# Binding a Helical Face of a Carboxymuconolactone Decarboxylase Family Protein

The target is a bacterial protein of the carboxymuconolactone decarboxylase family. The surface covered here is mostly helical, with a rim of loop residues. One stretch presents Tyr7, Val8, Arg9, Pro12, Gln16 and Gly19. Beside it lie Tyr50, Leu54, Glu58 and Arg61, along with Trp133. Arg142 and Lys145 add positive charge at the edge. The site therefore mixes aromatic and greasy patches with several basic residues.

Target sequence: MGVPIDYVRIEPGIGQALGALHTYVRKTALDPRLLHLIDIRVSQINGCAYCLDLHCEEARRDGEAQQRLDVLAAWWETELFTPTEQAALRFAEHVTRIPTDKGTDESYAQLKELFSDQEIVQLLGAVIDINAWNRLAITTSRQPKRRNTAGS

The binder is an 85-residue helical miniprotein. Its second helix carries most of the contacts: Met32 and Leu36 meet Trp133, Asp35 pairs with Arg142, and Tyr40 rests against Val8 and Arg9. In the third helix, Asp61 forms a salt bridge with Arg9, while Tyr69 and Phe73 reach Pro12, Gln16 and Gly19.

Starting binder sequence: SDEDYREAFEPDARRFRRAVEELRDDGTLSSMDADLMLSYVDSMEDEFEREPDGGEELFEDFLSDLDDYLKPFLGITLEELLARR

Folding the sequences together gives this model.
């Protein structure tokens, strides 16, 4: 359980600083739909309800299939994700769990087959970005807004 | 007066929300950045309700903070953004 602090009002500078990182990630040439999968999967691992709600809606708005979102937490058990998506997701999980995950060499080798070194650094930036947002949102107890979905 | 600033806030907040939502919908703002800006306006609305005697200070905070949000991302001022509405 986080500490309920309205950081958006009290210290807008932290959101502004992280927003600049988020803008950098969005201006890369990485596929925005791949970035949504990363945002969502990392948010599942860290348990950030606020970020899950926001990024799942964003993914659906950009045409992501509900079935793929429903099973993303078990992406390795299905053929619904491409080899490129699987490599990026495995990398995102490793970086997120970095204190306890020892699979870095294998994940990096797979990435080098599918991504340039520049793209790998951009993917790393994307994973760092969402982890930072997850930590900020969870720790300050930021909540998804309750929506009336009956008429959507 | 403090009430005058409170009354000025509401139309500007409404116009700002519309502008942010349009920029999010056209892809100029990410959903994350848009949600932060909209959440800031929500917090200011709550503050105006709780602090009726703070209207001038709260309105000045509103203008200054939103300009600081806008500059790193869009390169425009709050006044310029509201003019698009």

The structures and the binding effects below are all computed, not measured, and may be mistaken. Each design is compared with the baseline, the best-ranked design up to that point.

## 1. L36R + Y69F

The first design changes Leu36 in helix 2 to Arg and Tyr69 in helix 3 to Phe. It ranks worse in the predictions, so the baseline stays. Leu36 had been nestled against the target's Tyr7 and Trp133, and Tyr69 against Pro12 and Gln16. The model gives no reliable placement for the replacements. A charged Arg probably suits the aromatic patch poorly, but the pair was tested together and the blame cannot be divided.

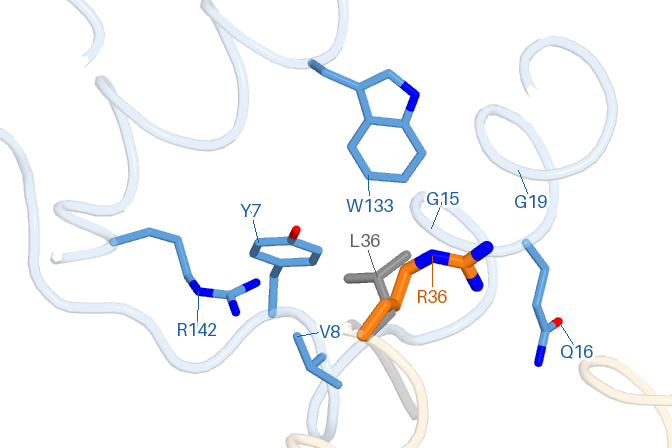
Close-up of L36R, with the old side chain gray, the new one orange, and target residues including Tyr7, Trp133 and Arg142 blue. These views use one predicted model apiece and draw its polar contacts as dashes; the description keeps to bonds found in a majority of the models.

## 2. S31D + D65E

Here Ser31, at the start of helix 2, becomes Asp, and Asp65 in helix 3 becomes Glu. Predicted affinity falls, and neither mutation is kept. Ser31 had touched the target's Leu54 and Glu58 and hydrogen-bonded to Arg61; Asp65 sat at the fringe of Arg9, Pro12 and Gln16. The new interface is not reliably modelled. Asp31 may be repelled by nearby Glu58, although Arg61 could offset that, and the part played by D65E is unknown.

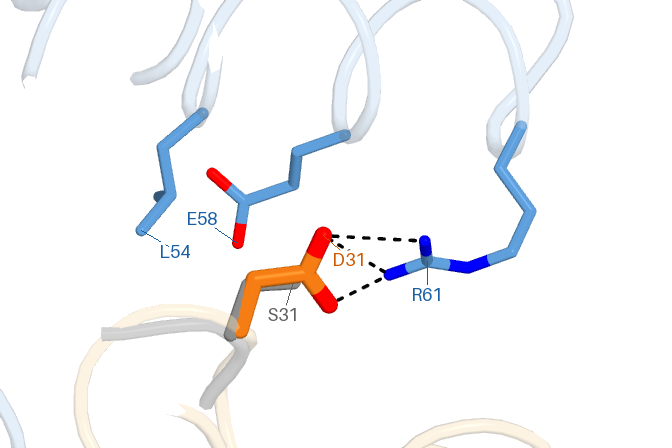
Close-up of S31D, with target residues Leu54, Glu58 and Arg61.

## 3. M32N + D61Y

This design replaces Met32 in helix 2 with Asn and Asp61 in helix 3 with Tyr. It is predicted to bind worse, and the baseline is unchanged. Met32 had lain against the target's Tyr50 and Trp133, while Asp61 held a salt bridge with Arg9. No dependable pose shows what replaces these contacts. The likely costs are a polar side chain facing aromatic rings and the loss of a negative charge beside Arg9, but the design does not show which matters more.

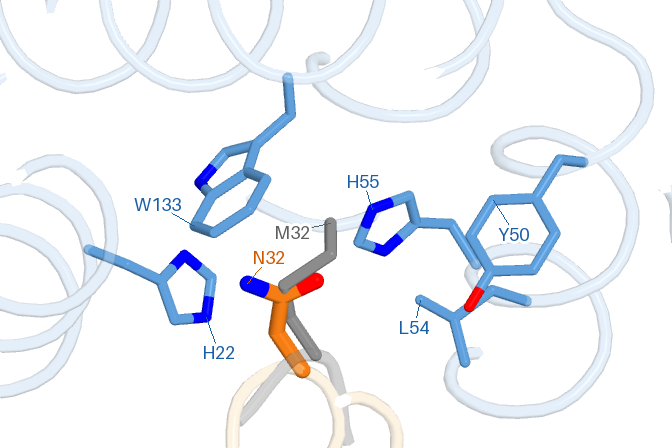
Close-up of M32N, with target residues His22, Tyr50, Leu54, His55 and Trp133.

## 4. D35V

Asp35, in the middle of the helix 2 contact surface, becomes Val. Predicted affinity is lower, and Asp35 remains. In the baseline this one residue hydrogen-bonds to the target's Tyr50, touches Leu54 and forms a salt bridge with Arg142. The variant's pose is uncertain, but Val has no charge with which to answer Arg142. That loss is the probable reason for the drop, and here a single mutation accounts for it.

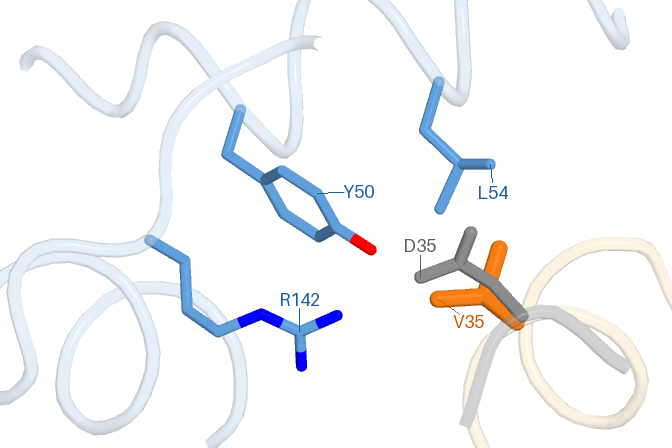
Close-up of D35V, with target residues Tyr50, Leu54 and Arg142.

## 5. S31F + Y69L

Position 31 now receives Phe, and Tyr69 becomes Leu. The design ranks better, and both mutations enter the baseline. Phe31 spreads over the target's Glu57, Glu58 and Arg61, and its backbone hydrogen-bonds to Glu58. Leu69 keeps only a light touch on Gln16. Elsewhere, Leu36 loses Tyr7 and Asp42 loses its salt bridge with Lys145, so the gain comes despite some losses. The larger surface of Phe31 may help, but the two mutations are not separated.

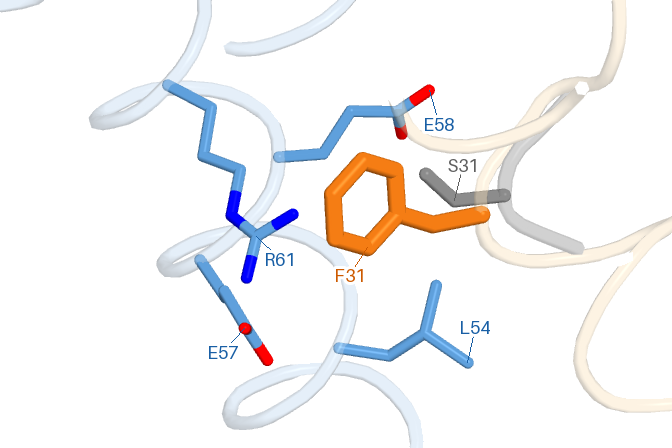
Close-up of S31F, with target residues Leu54, Glu57, Glu58 and Arg61.

## 6. D33L

Asp33, near the start of helix 2, becomes Leu. Predicted affinity rises by a large margin, and Leu33 is carried forward. Asp33 had only grazed the target's Gly19, His22 and Thr23, whereas Leu33 settles against His22. Around it, Ser30 shifts from Arg26 to His22, Asp35 gains a salt bridge with Lys145, and Leu36 regains Tyr7. A likely reason is that a larger, uncharged side chain fills this spot better than a short acidic one.

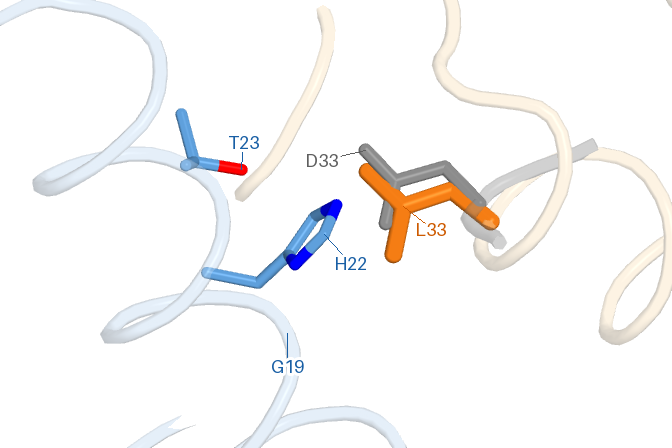
Close-up of D33L, with target residues Gly19, His22 and Thr23.

## 7. S30W

Ser30, in the loop just before helix 2, becomes Trp. The design ranks far worse, and Ser30 is retained. In the baseline Ser30 both touches and hydrogen-bonds to the target's His22. The model finds no trustworthy position for Trp30 and its surroundings. Trp is much larger than Ser, so crowding at this close contact is a reasonable suspicion, though the prediction does not show it directly.

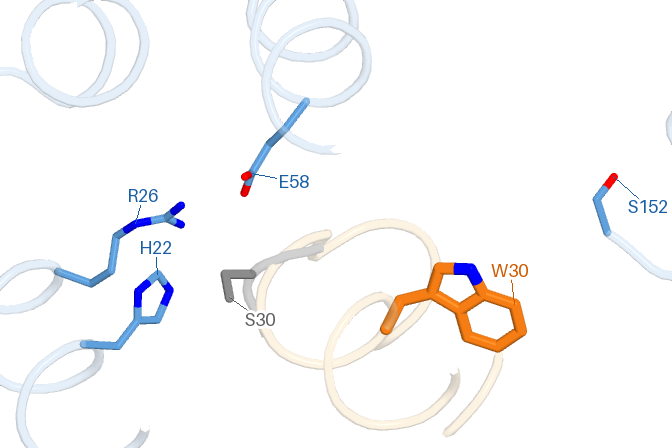
Trp30 of S30W laid onto the baseline's pose, with target residues His22, Arg26, Glu58 and Ser152.

## 8. M32L

Met32 becomes Leu, another nonpolar residue of similar size. Predicted affinity is essentially unchanged, and the baseline keeps Met. The contacts do shift: Met32 meets the target's Leu54, His55 and Trp133, whereas Leu32 meets His22, Tyr50 and Trp133. Trp133 is common to both. The position seems to accept either side chain, probably because both are nonpolar and moderate in size.

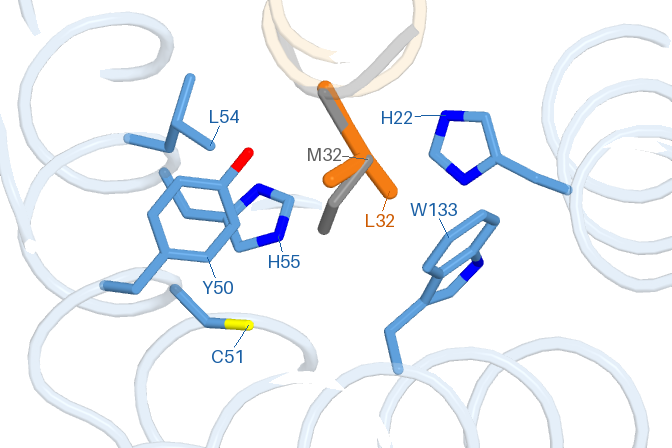
Close-up of M32L, with target residues His22, Tyr50, Cys51, Leu54, His55 and Trp133.

## 9. L36V + E47D

Two helix 2 residues are shortened: Leu36 to Val and Glu47 to Asp. The design ranks about level with the baseline, which is not replaced. Val36 keeps the target's Trp133 but gives up Tyr7 and Val8. Asp47 keeps the salt bridge with Arg9 but loses the closer packing. Each mutation preserves the character of its side chain, which may be why the pair is tolerated. Small opposing effects could also be hidden in the combined result.

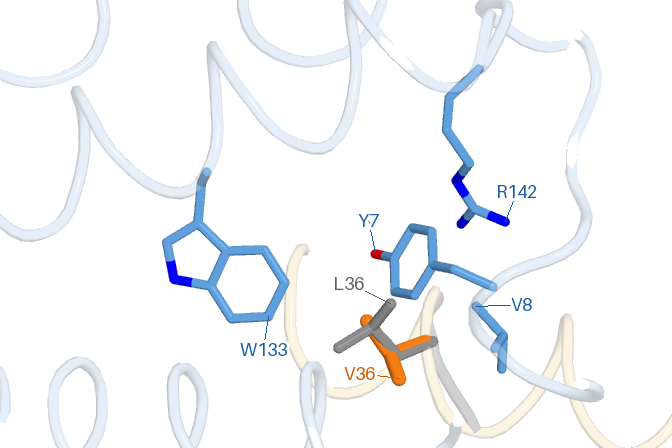
Close-up of L36V, with target residues Tyr7, Val8, Trp133 and Arg142.

## 10. L33Q

Leu33 becomes Gln. Predicted affinity hardly moves, and Leu33 stays in the baseline. Gln33 still lies against the target's His22 and adds a hydrogen bond to Thr23. Nearby, the backbones of Gly27 and Thr28 bond to Arg26, which Ser30 also touches. These extra contacts bring no predicted gain. Since Leu and Gln perform alike, a greasy side chain does not appear essential here; being uncharged and long enough to reach His22 may suffice.

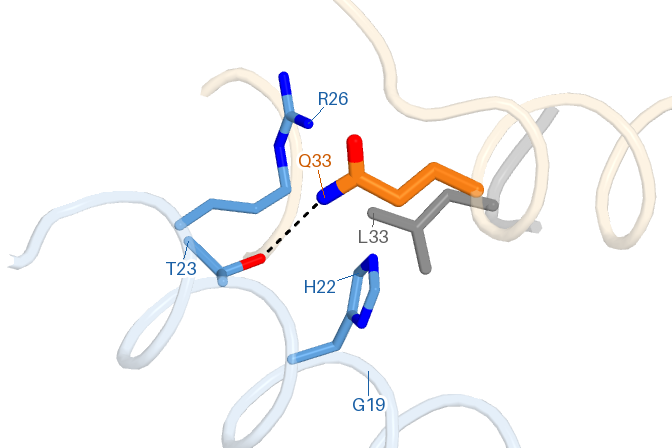
Close-up of L33Q, with target residues Gly19, His22, Thr23 and Arg26.

## 11. Y40F + L58K

Tyr40 in helix 2 loses its hydroxyl by becoming Phe, and Leu58 in helix 3 becomes Lys. The design is predicted to bind worse, and the baseline stands. Phe40 keeps the same target neighbors, Val8 and Arg9. Leu58 had only brushed Arg9, and Lys58 makes no lasting contact. Yet the salt bridges from Asp61 and Asp65 to Arg9 disappear, as does Glu47's packing there. A new positive charge near Arg9 could contribute, but Y40F cannot be cleared.

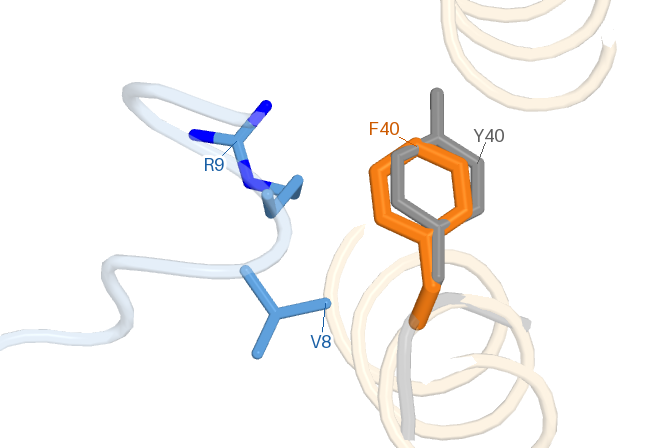
Close-up of Y40F, with target residues Val8 and Arg9.

## 12. E21M

Glu21, in helix 1, becomes Met. Predicted affinity is about the same, and Glu21 remains. Neither side chain makes a steady contact with the target, which fits the flat result. The swap removes a charge and adds a nonpolar side chain, but at this position neither change seems to matter to the predicted interface.

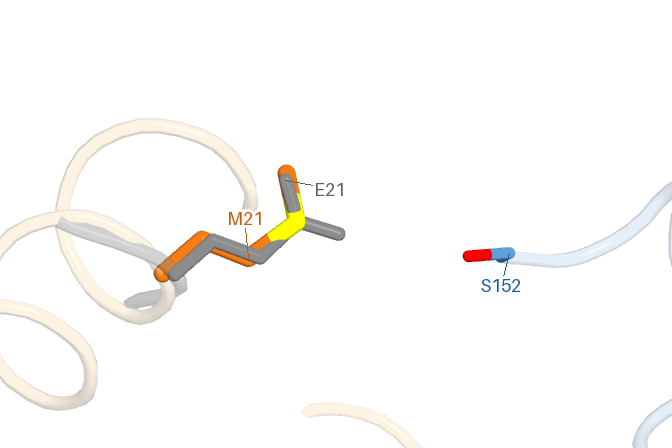
Close-up of E21M, with target residue Ser152.

## 13. F31R

Phe31 becomes Arg. The design ranks worse, so Phe31 is kept. Phe31 covers the target's Leu54, Glu57, Glu58 and Arg61. Arg31 gains a salt bridge with Glu57 and still touches Glu58, but it sits close to the like-charged Arg61. Asp35 also loses its contact with Leu54 and its salt bridge with Lys145. Repulsion from Arg61 may cancel what the new salt bridge offers. This comparison favors Phe over Arg, but does not test Phe against the original Ser.

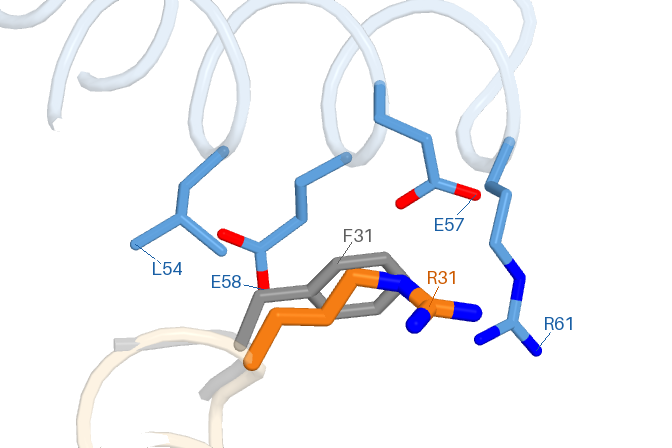
Close-up of F31R, with target residues Leu54, Glu57, Glu58 and Arg61.

## 14. F73M

Phe73, toward the far end of the helix 3 contacts, becomes Met. Predicted affinity is higher, and Met73 joins the baseline. Both side chains rest against the target's Gly19, so the direct contact looks much the same. The visible difference is at Asp65, whose backbone now hydrogen-bonds to Gln16. Met is slimmer and more flexible than Phe and may fit this spot more easily, but the contacts explain the gain only in part.

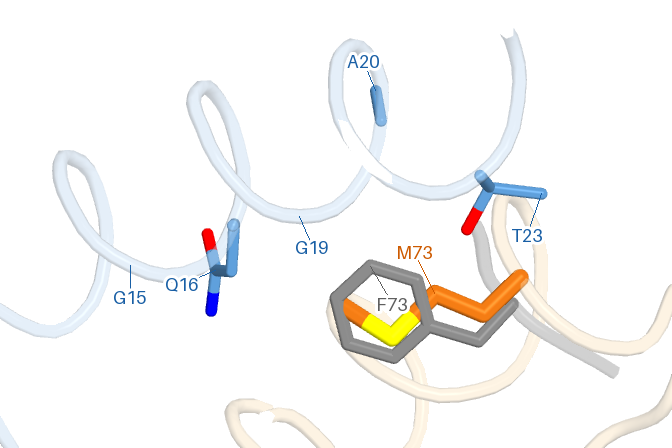
Close-up of F73M, with target residues Gly15, Gln16, Gly19, Ala20 and Thr23.

## 15. M32W

Met32 becomes Trp. The design ranks far worse, and Met32 stays. On paper the contacts look richer: Met32 touches the target's His55 and Trp133, whereas Trp32 reaches Tyr50, Cys51, Leu54 and Trp133. Gly27 and Ser30 also gain contacts with Arg26. The contact pattern therefore does not explain the large drop. The bulk of Trp may impose a strain that a list of neighbors cannot reveal.

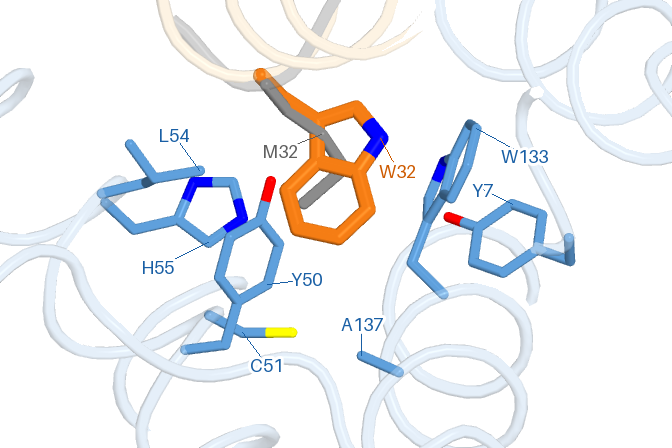
Close-up of M32W, with target residues Tyr7, Tyr50, Cys51, Leu54, His55, Trp133 and Ala137.

## 16. Y40F + V41A

Tyr40 again becomes Phe, this time alongside Val41 to Ala, its neighbor in helix 2. Predicted affinity falls sharply, and neither mutation is adopted. Phe40 still meets the target's Val8 and Arg9, and position 41 has no steady target contact before or after. The visible loss is at Leu36, which lets go of Tyr7, Val8 and Gly15. Val41 might support the helix from within the binder, but that is a guess, and the two mutations remain entangled.

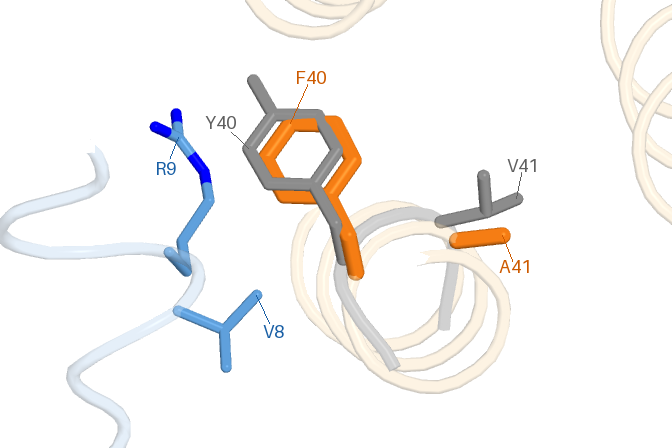
Close-up of Y40F in the Y40F + V41A design, with target residues Val8 and Arg9.

## 17. M44L

Met44, further along helix 2, becomes Leu. The design is predicted to bind worse, and Met44 is retained. Both residues lie against the target's Arg9. Around them, Glu47 loses its packing on Arg9, and the backbone hydrogen bond from Asp65 to Gln16 is gone. Since Met and Leu are both nonpolar, shape is a likelier cause than polarity, though the contacts give only a partial account.

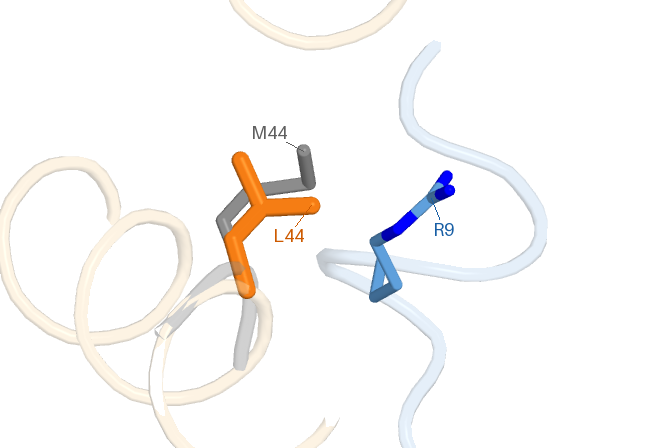
Close-up of M44L, with target residue Arg9.

## The final design

The best-ranked design is the baseline left by F73M. It carries S31F, D33L, Y69L and F73M, and its predicted affinity is far higher than that of the starting binder.

Final binder sequence: SDEDYREAFEPDARRFRRAVEELRDDGTLSFMLADLMLSYVDSMEDEFEREPDGGEELFEDFLSDLDDLLKPMLGITLEELLARR

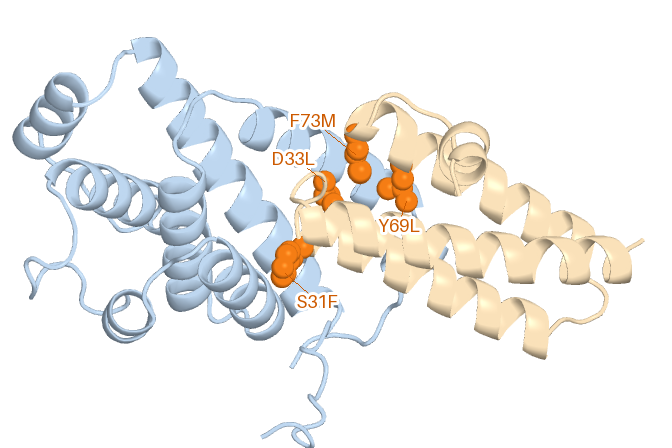
The whole final complex, with the target pale blue, the binder pale orange, and side chains that differ from the start shown as orange spheres.

## What this target wants from a binder

The predictions favor a second helix that alternates greasy and acidic contacts. At positions 32 and 36, facing the target's Trp133, they favor moderate nonpolar side chains. Met and Leu are interchangeable at 32, while Trp is strongly disfavored. Leu serves well at 36, and Val was tolerated alongside E47D. The designs with Asn32 or Arg36 also rank worse, though each carried a second mutation.

Position 35 calls for Asp, which answers Tyr50, Arg142 and Lys145; Val there is predicted to cost affinity. Around the target's Arg9, the final model gathers Glu47, Asp61 and Asp65. Keeping that acidic cluster seems prudent, although no design tests the loss of one of these charges alone.

Position 33 favors an uncharged side chain that reaches His22, whether Leu or Gln, over Asp. Ser30 beside it should stay small, as Trp is heavily penalized. At position 31, Phe is favored over Arg, and the design that introduced it improved, but Y69L arrived at the same time and shares the credit.

Met is preferred to Phe at 73 and to Leu at 44. Tyr40 is best left alone: both designs with Phe there rank worse, though each carried another mutation. Above all, more contacts do not guarantee a better prediction, as Trp32 shows. The safer course is to match charge and size to each patch of the target.